# Mutating a nanobody against bacterial transaldolase

Target, bacterial transaldolase: MKLIQDLAKAGVKQNVTALMTLEQVRDVTHALAHGPSAYISVFAGRIADTGCDPLSIMRDALTIMQPYAQLELIWASPRELLNVIQADEIGCHIITVTNDILKKLETIGKDLMEFSLETVKMFRSDAIAAGFELVISEEEAFV

Starting nanobody, numbered sequentially along the chain: QVQLQESGGGLVQPGGSLRLSCAASGTILSLNTLGWYRQAPGKERELVASIFADGWTDYAESVEGRFTISRDNVKNTLYLQMNSLKPEDTAMYYCRDFNTKSWGQGTQVTVSS

Structure prediction before any mutation:
């Protein structure tokens, strides 16, 4: 925290990253309070990897940062397209989007019945082809 | 229901002191991030002081050393002690609960010779 505060006093614009706890968000917010514009990156995907719901943590982080308009929150390590919608809904400033998530942007609002049918057709097609590609194939759970 | 009620404003001479109070119901102030804002005529509302749940406080440069934000967890009340008041401190003062996104109705502070 001391280094972050010293850099902020020196006018250095920072991206303080790898945060996962609200205590960390609070401490970094205090260190940046009087400095220039800065980003606070919370690794929401890493939080989710522990079985915790990151949405409540991200929402509370925004509240902690709210007095300081120069600070912006980054939703880091998203795991799914839903995280983009969630970030938008809570007013999160920035989300880092992977290539996999970018490819899924075209499916926003897709009819779920239609999508279900397409998924079943895809599994049928993959099963027919499995004899040629068994060595390199990995089957995904079908629900 | 969250309700915030400011009091303690009034007319005071330059160099005087006032203590503003913000009584809360429907929320527990000790758990929240809180602030005092002020709005002078013709100006935008500006943050004057903030206090975090862990007790950390912060002040606008224009009031640092003269104003003190505090809270009484037993009375569920937020305070702003204003010392060495100047004419430029004249404004409507509002308390803000950032967690509930609630505002009080405001209390007028007027510093005039």
């Amino acid at each position: 925290m001391k280094l972050i505060q010293d850099l902020a006093k020196a006018g250095v614009k920072q991206n303080v990253t790898a945060l996962m706890t609200l205590e960390q968000v609070r401490d970094v917010t205090h260190a940046l309070a009087h400095g220039p514009s800065a980003y606070i990156s919370v690794f929401a995907g890493r939080i989710a990897d522990t079985g915790c719901d990151p949405l409540s943590i991200m929402r509370d982080a925004l509240t902690i940062m709210q007095p300081y308009a120069q600070l912006e929150l980054i939703w880091a390590s998203p795991r799914e397209l839903l995280n983009v919608i969630q970030a938008d809904e809570i007013g999160c400033h920035i989300i880092t989007v992977t290539n996999d998530i970018l490819k899924k942007l075209e499916t926003i609002g897709k009819d779920l019945m239609e999508f279900s049918l397409e998924t079943v057709k895809m599994f049928r097609s993959d099963a027919i082809a499995a004899g040629f590609e068994l060595v390199i194939s990995e089957e995904e759970a079908f629900v | 229901q969250v309700q915030l009620q400011e009091s303690g404003g009034g007319l005071v001479q330059p160099g005087g002191s006032l203590r503003l109070s913000c009584a809360a119901s429907g929320t527990i102030l000790s758990l929240n991030t809180l602030g005092w804002y002020r709005q002078a005529p013709g100006k935008e509302r500006e943050l004057v002081a903030s206090i975090f749940a862990d007790g950390w406080t912060d002040y606008a440069e224009s009031v640092e050393g003269r104003f003190t934000i505090s809270r009484d967890n037993v009375k569920n009340t937020l305070y702003l002690q204003m010392n060495s008041l100047k004419p430029e401190d004249t404004a409507m003062y509002y308390c803000r609960d950032f967690n509930t996104k609630s505002w009080g109705q405001g209390t007028q502070v007027t510093v005039s010779s």

All structures and binding changes here are computed predictions of each variant's interface, not measurements.

## Step 1: D54→E/R96→L

With D54→E/R96→L, binding was expected to decrease relative to the starting design. Binder D54, in CDR2, had formed a salt bridge with target R26, while binder R96, in CDR3, grazed target Q66. Glutamate keeps the charge but holds it farther out, and leucine removes a charge. The variant could not be placed reliably, so neither mutation could be singled out.

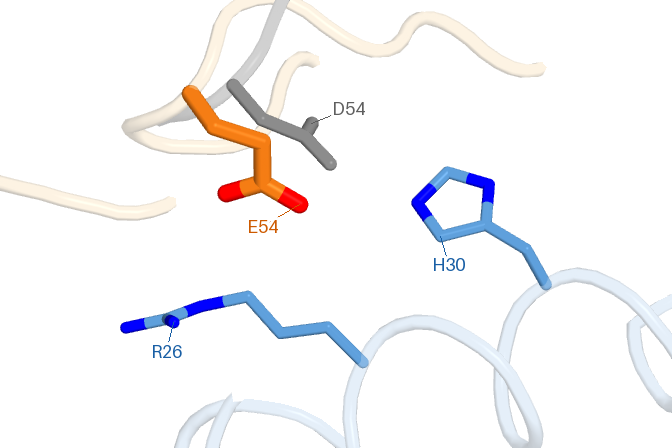
D54→E beside target R26 and H30, with the old side chain gray, the new one orange and target residues blue. Throughout, dashed lines are the polar contacts of just the one model drawn; the text counts only contacts that most of the models share.

## Step 2: Y59→F/R96→W

Y59→F/R96→W was predicted to reduce affinity compared with the start. Binder Y59, in CDR2, had only brushed target H34, and binder R96 was similarly peripheral. The mutations removed a hydroxyl and swapped a charge for a bulky ring. No dependable pose emerged, which such light contacts did not explain.

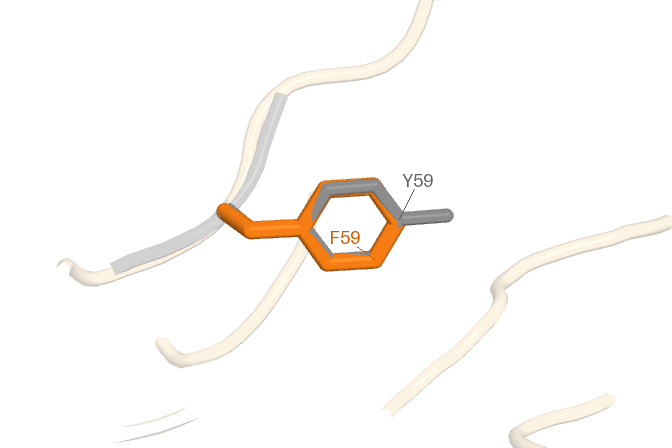
Y59→F overlaid on the earlier pose, with no target residue near enough to draw.

## Step 3: D58→N

The computed effect of D58→N was unfavorable for binding. Binder D58, in CDR2, had hydrogen-bonded to and rested against target H34 and Y68. Asparagine is nearly the same size, but it is neutral and replaces an acceptor oxygen with a donor group. The variant had no convincing pose, suggesting that this arrangement relied on the carboxylate.

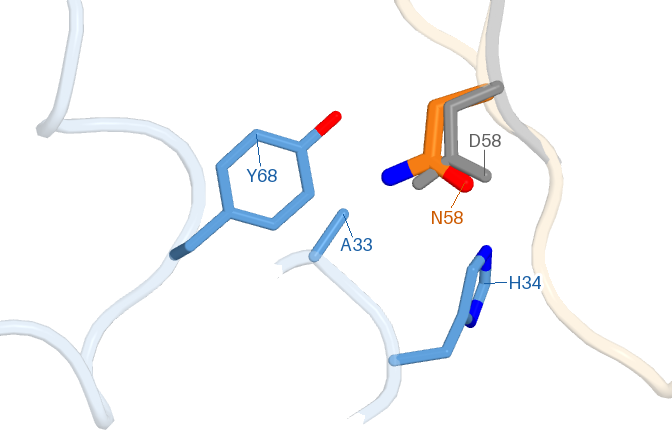
D58→N overlaid on the earlier pose, near target A33, H34 and Y68.

## Step 4: S50→R

After S50→R, binding was expected to fall below that of the starting design. The small binder S50, in CDR2, had made a hydrogen bond to target Y68. A long, charged arginine may have been hard to fit there, although the modelled complex was too uncertain to show it.

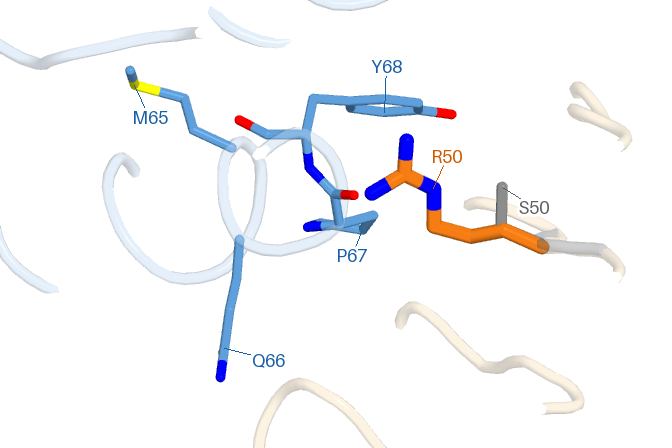
S50→R superimposed on the earlier pose, beside target M65, Q66, P67 and Y68.

## Step 5: D58→Q/Y59→T

D58→Q/Y59→T was modelled as roughly affinity-neutral, and the starting design was kept. The binder adopted a different pose. Its Q58 left target H34 and Y68 to lie against target I64 and hydrogen-bond to that residue's backbone, while its T59 had no lasting contact. The new interactions may have offset the lost ones.

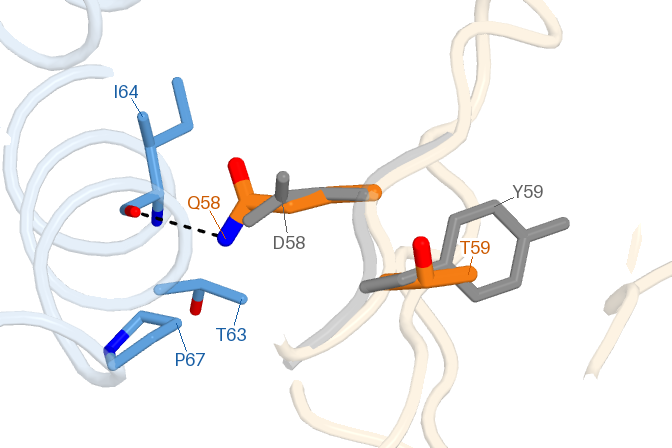
D58→Q/Y59→T near target T63, I64 and P67, with the old binder overlaid on the new pose.

## Step 6: Y59→R/R96→G

For Y59→R/R96→G, the predicted effect on binding was unfavorable. The original residues had only skimmed target H34 and Q66, and the variant gave no trustworthy pose. Glycine might have loosened the base of CDR3, but its effect could not be separated from that of the new charge at binder position 59.

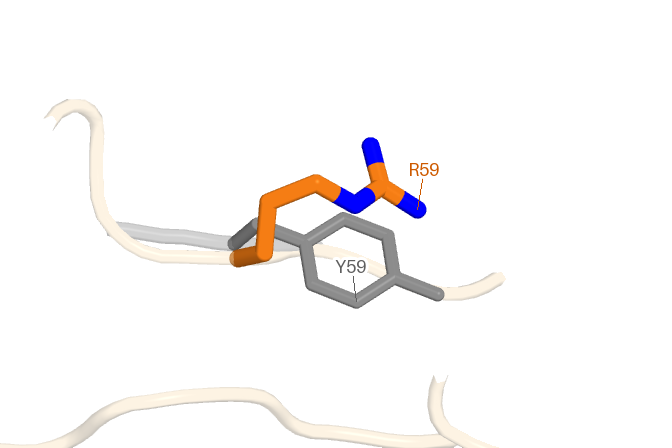
Y59→R superimposed on the earlier pose, with no target residue within drawing range.

## Step 7: F52→Y

With F52→Y, binding was expected to increase greatly over the start, and this became the best design so far. Binder F52, in CDR2, had sat against target H30 and Y68. Tyrosine kept those contacts, added packing against target R26 and I64, and hydrogen-bonded to the I64 backbone. Nearby, binder W56 gained contact with target Y68.

Because the mutation added only a hydroxyl, the likely explanation was that this group tethered the ring to the target's main chain without sacrificing aromatic packing.

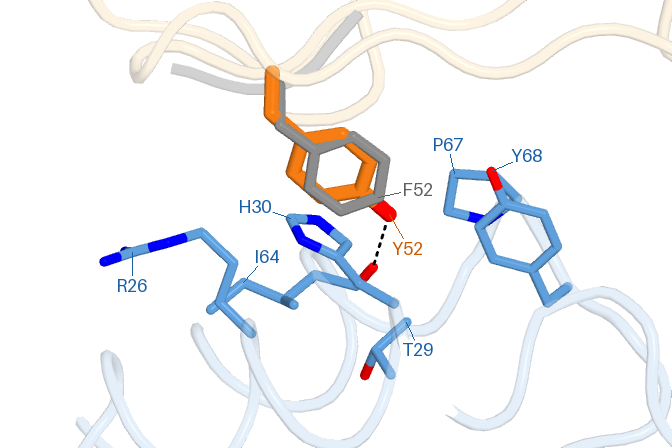
F52→Y among target R26, T29, H30, I64, P67 and Y68.

## Step 8: W56→Y/F98→I/N99→H

W56→Y/F98→I/N99→H was predicted to reduce affinity sharply relative to the F52→Y design. Binder W56 had leaned on target H30 and Y68. In CDR3, F98 had covered target Q66 and P67, and N99 had met target T63. No reliable pose remained. Shrinking one aromatic side chain and removing another plausibly cost packing surface, though the histidine could also have contributed.

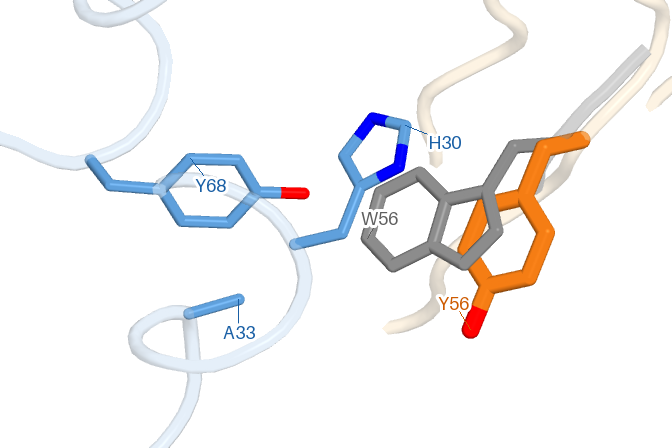
W56→Y overlaid on the earlier pose, beside target H30, A33 and Y68.

## Step 9: L31→I

The computed effect of L31→I on binding was about neutral, and it was not kept. Neither leucine nor isoleucine at this CDR1 position touched the target consistently, so exchanging these hydrophobic isomers probably mattered little to the interface.

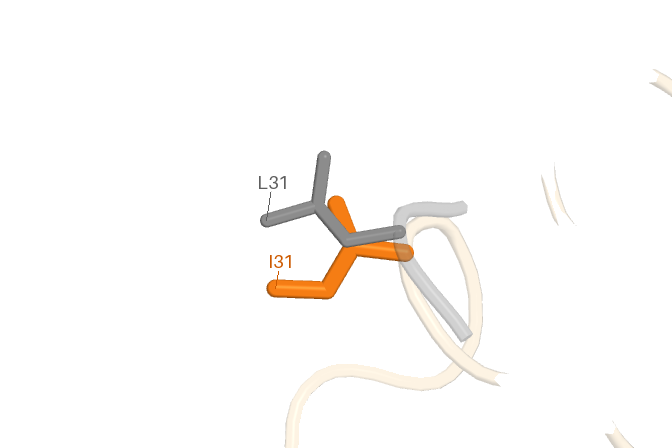
L31→I, with no target residue close enough to show.

## Step 10: Y52→F/D54→S/F98→L

Once Y52→F/D54→S/F98→L was introduced, expected binding dropped far below the best design so far. Reverting binder Y52 undid the mutation from step 7, which probably explained part of the loss. Serine also removed the charge of binder D54, by then only lightly touching target R26 and H30, and leucine replaced the ring lying against target Q66 and P67. The variant could not be positioned with confidence.

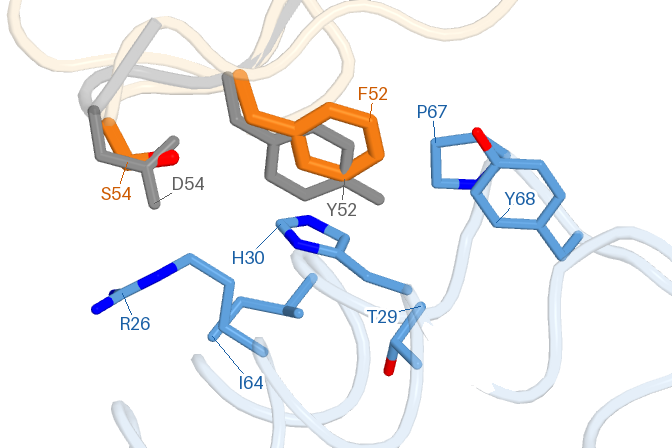
Y52→F/D54→S overlaid on the earlier pose, among target R26, T29, H30, I64, P67 and Y68.

## Step 11: Y52→I/D58→P/R96→L

Y52→I/D58→P/R96→L was modelled as affinity-reducing. In a shifted pose, binder I52 lay against target T63 and P67 without tyrosine's backbone hydrogen bond. Binder P58 merely grazed target Y68, and binder L96 made no stable contact.

Binder T33 gained packing with target Q66 and P67 and a hydrogen bond to Q66. However, binder S50 lost its hydrogen bond to target Y68, and binder W56 and N99 lost their packing against target Y68 and T63, respectively. The gains apparently did not cover those losses.

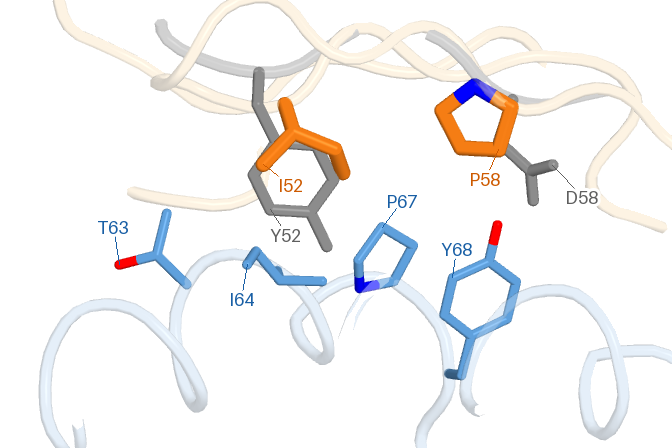
Y52→I/D58→P near target T63, I64, P67 and Y68, with the old binder overlaid on the new pose.

## Step 12: T33→V/Y59→L

For T33→V/Y59→L, the predicted effect on binding was favorable, and both mutations joined F52→Y in the best design so far. Binder T33, in CDR1, had brushed target P67, whereas valine brushed both T63 and P67. Binder L59 kept a faint contact with target H34, and the binder's framework L47 gained packing against target Y68.

Valine replaces threonine's hydroxyl with a methyl, which may suit the nonpolar proline ring. The direct contacts changed little, however, and neither mutation was tested alone.

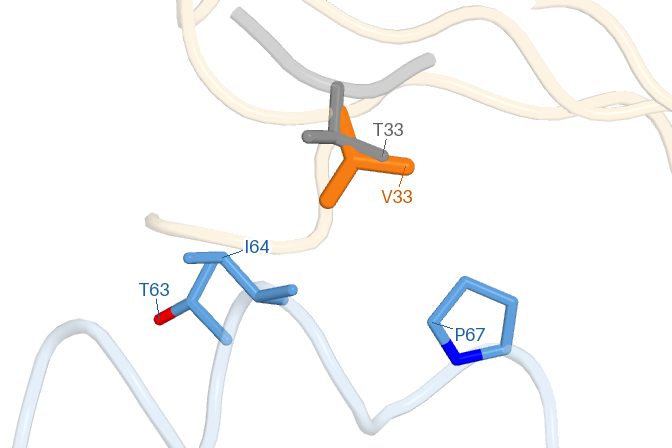
T33→V beside target T63, I64 and P67.

## Step 13: S50→I/D58→Y/F98→Y

With S50→I/D58→Y/F98→Y, binding was expected to decrease greatly relative to the step 12 design. Binder I50 traded the hydrogen bond to target Y68 for packing against P67 and Y68. Binder Y58 still bonded to target H34 and met H30, but no longer engaged Y68. Binder Y98 retained its packing and made a backbone hydrogen bond to target Q66.

The pose shifted, bringing binder W56 against target R26 and binder E61 into a salt bridge with target K9. Meanwhile, binder L47 came off target P67, and binder Y52 and W56 came off target Y68. Larger side chains may have disrupted the fit around that tyrosine at a cost the new contacts could not repay.

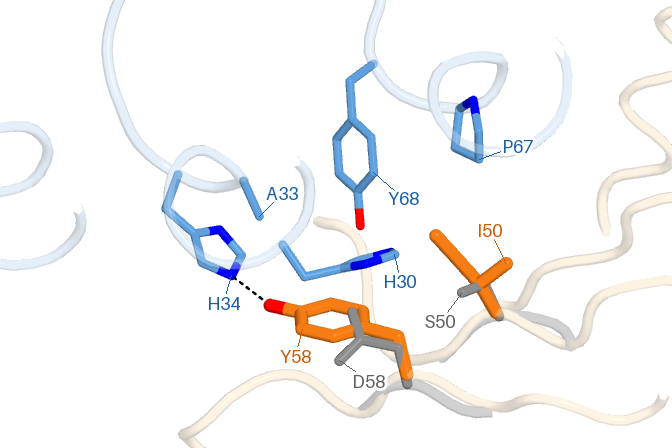
S50→I/D58→Y near target H30, A33, H34, P67 and Y68, with the old binder superimposed on the new pose.

## Step 14: V33→I/Y52→H

V33→I/Y52→H was predicted to lower affinity substantially. Binder I33 made fuller contact than valine, resting against target T63 and I64. Binder H52 touched and hydrogen-bonded to target Y68, but lacked tyrosine's packing against target H30 and I64 and its bond to the I64 backbone. Binder L47 also lost its packing with target Y68. Histidine's shorter reach was a plausible cause, although the extra bulk at position 33 could not be excluded.

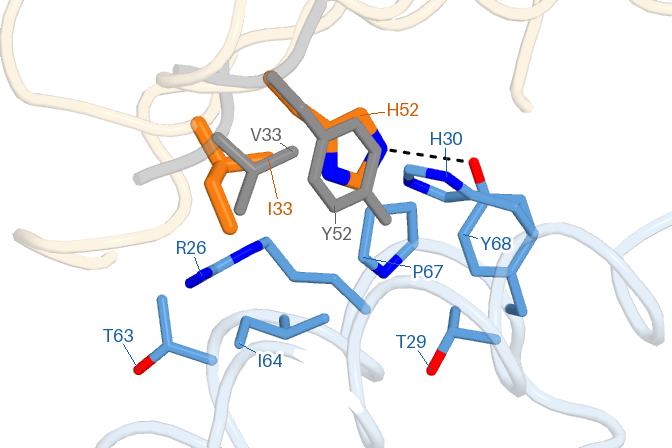
V33→I/Y52→H among target R26, T29, H30, T63, I64, P67 and Y68.

## Step 15: D58→T/L59→G/F98→H

The computed effect of D58→T/L59→G/F98→H was strongly unfavorable for binding. These mutations removed the carboxylate that had bonded to target H34 and Y68, put a flexible glycine next door, and made the ring facing target Q66 and P67 more polar. Any of them could have mattered, and there was no credible pose to inspect.

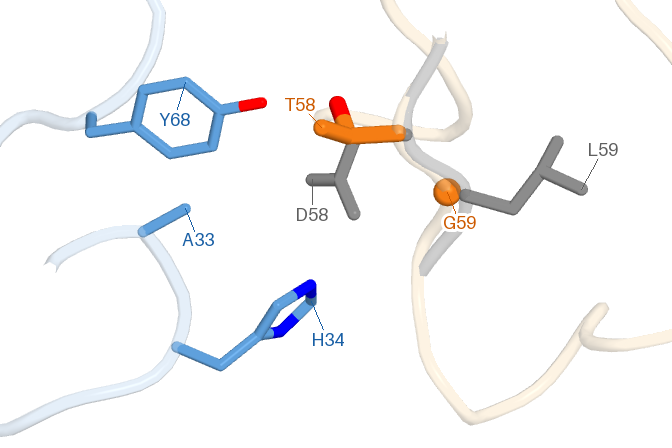
D58→T/L59→G overlaid on the earlier pose, near target A33, H34 and Y68.

## Step 16: I28→T/L31→I/L59→Q

After I28→T/L31→I/L59→Q, binding was expected to rise above the step 12 design, and all three mutations were kept. Binder positions 28 and 31, in CDR1, had no persistent target contact before or after, and binder Q59 grazed target H34 as leucine had. The contacts did not explain the gain. L31→I alone had been about neutral in step 9, hinting that the polar substitutions or the combination mattered.

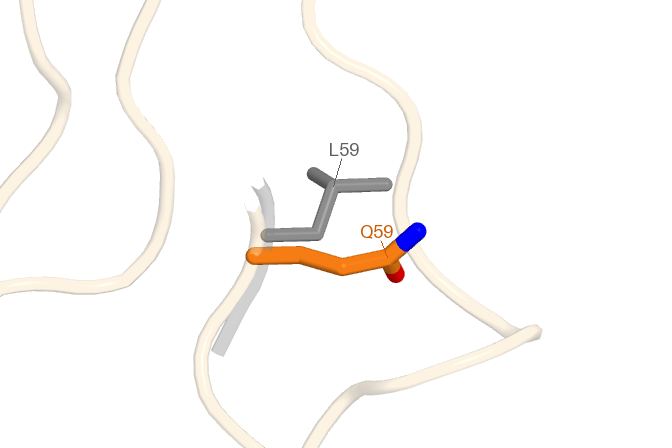
L59→Q, with no target residue near enough to draw.

## The resulting design and what the predictions favor

The best design overall came from step 16 and carried I28→T/L31→I/T33→V/F52→Y/Y59→Q. It was predicted to bind far better than the start, with moderate confidence in the modelled interface.

Final sequence: QVQLQESGGGLVQPGGSLRLSCAASGTTLSINVLGWYRQAPGKERELVASIYADGWTDQAESVEGRFTISRDNVKNTLYLQMNSLKPEDTAMYYCRDFNTKSWGQGTQVTVSS

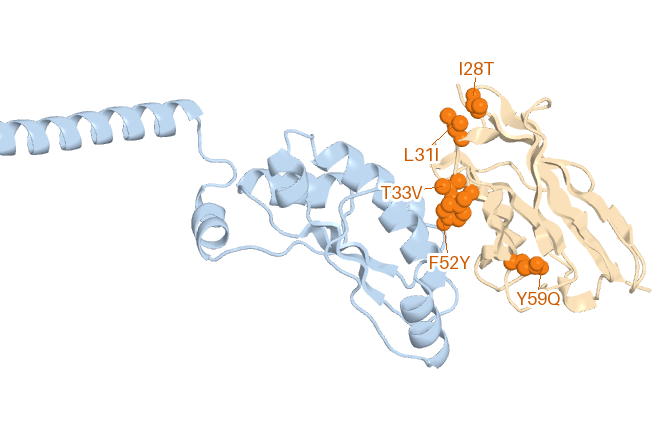
The whole final complex, with the target pale blue, the binder pale orange and side chains that differ from the start as orange spheres.

The predictions favored a binder that surrounded target P67 and Y68 while reaching H30, H34 and I64. The clearest preference was tyrosine at binder position 52, combining aromatic packing with a hydrogen bond to the target backbone. In this pose, they also favored a small hydrogen-bonding serine at 50 and aspartate at 58, both engaging target Y68.

Binder V33, L47, W56 and F98 supplied nonpolar and aromatic packing, binder D54 paired with target R26, and binder N99 rested against target T63, although none of these positions was tested alone. Binder positions 28, 31 and 59 had room for change.

The predictions argued against arginine at 50 and asparagine at 58. They also disfavored every combination that replaced binder Y52, R96 or F98, as well as shifted poses that gained contacts elsewhere while giving up the hydrogen bonds and aromatic packing around target Y68.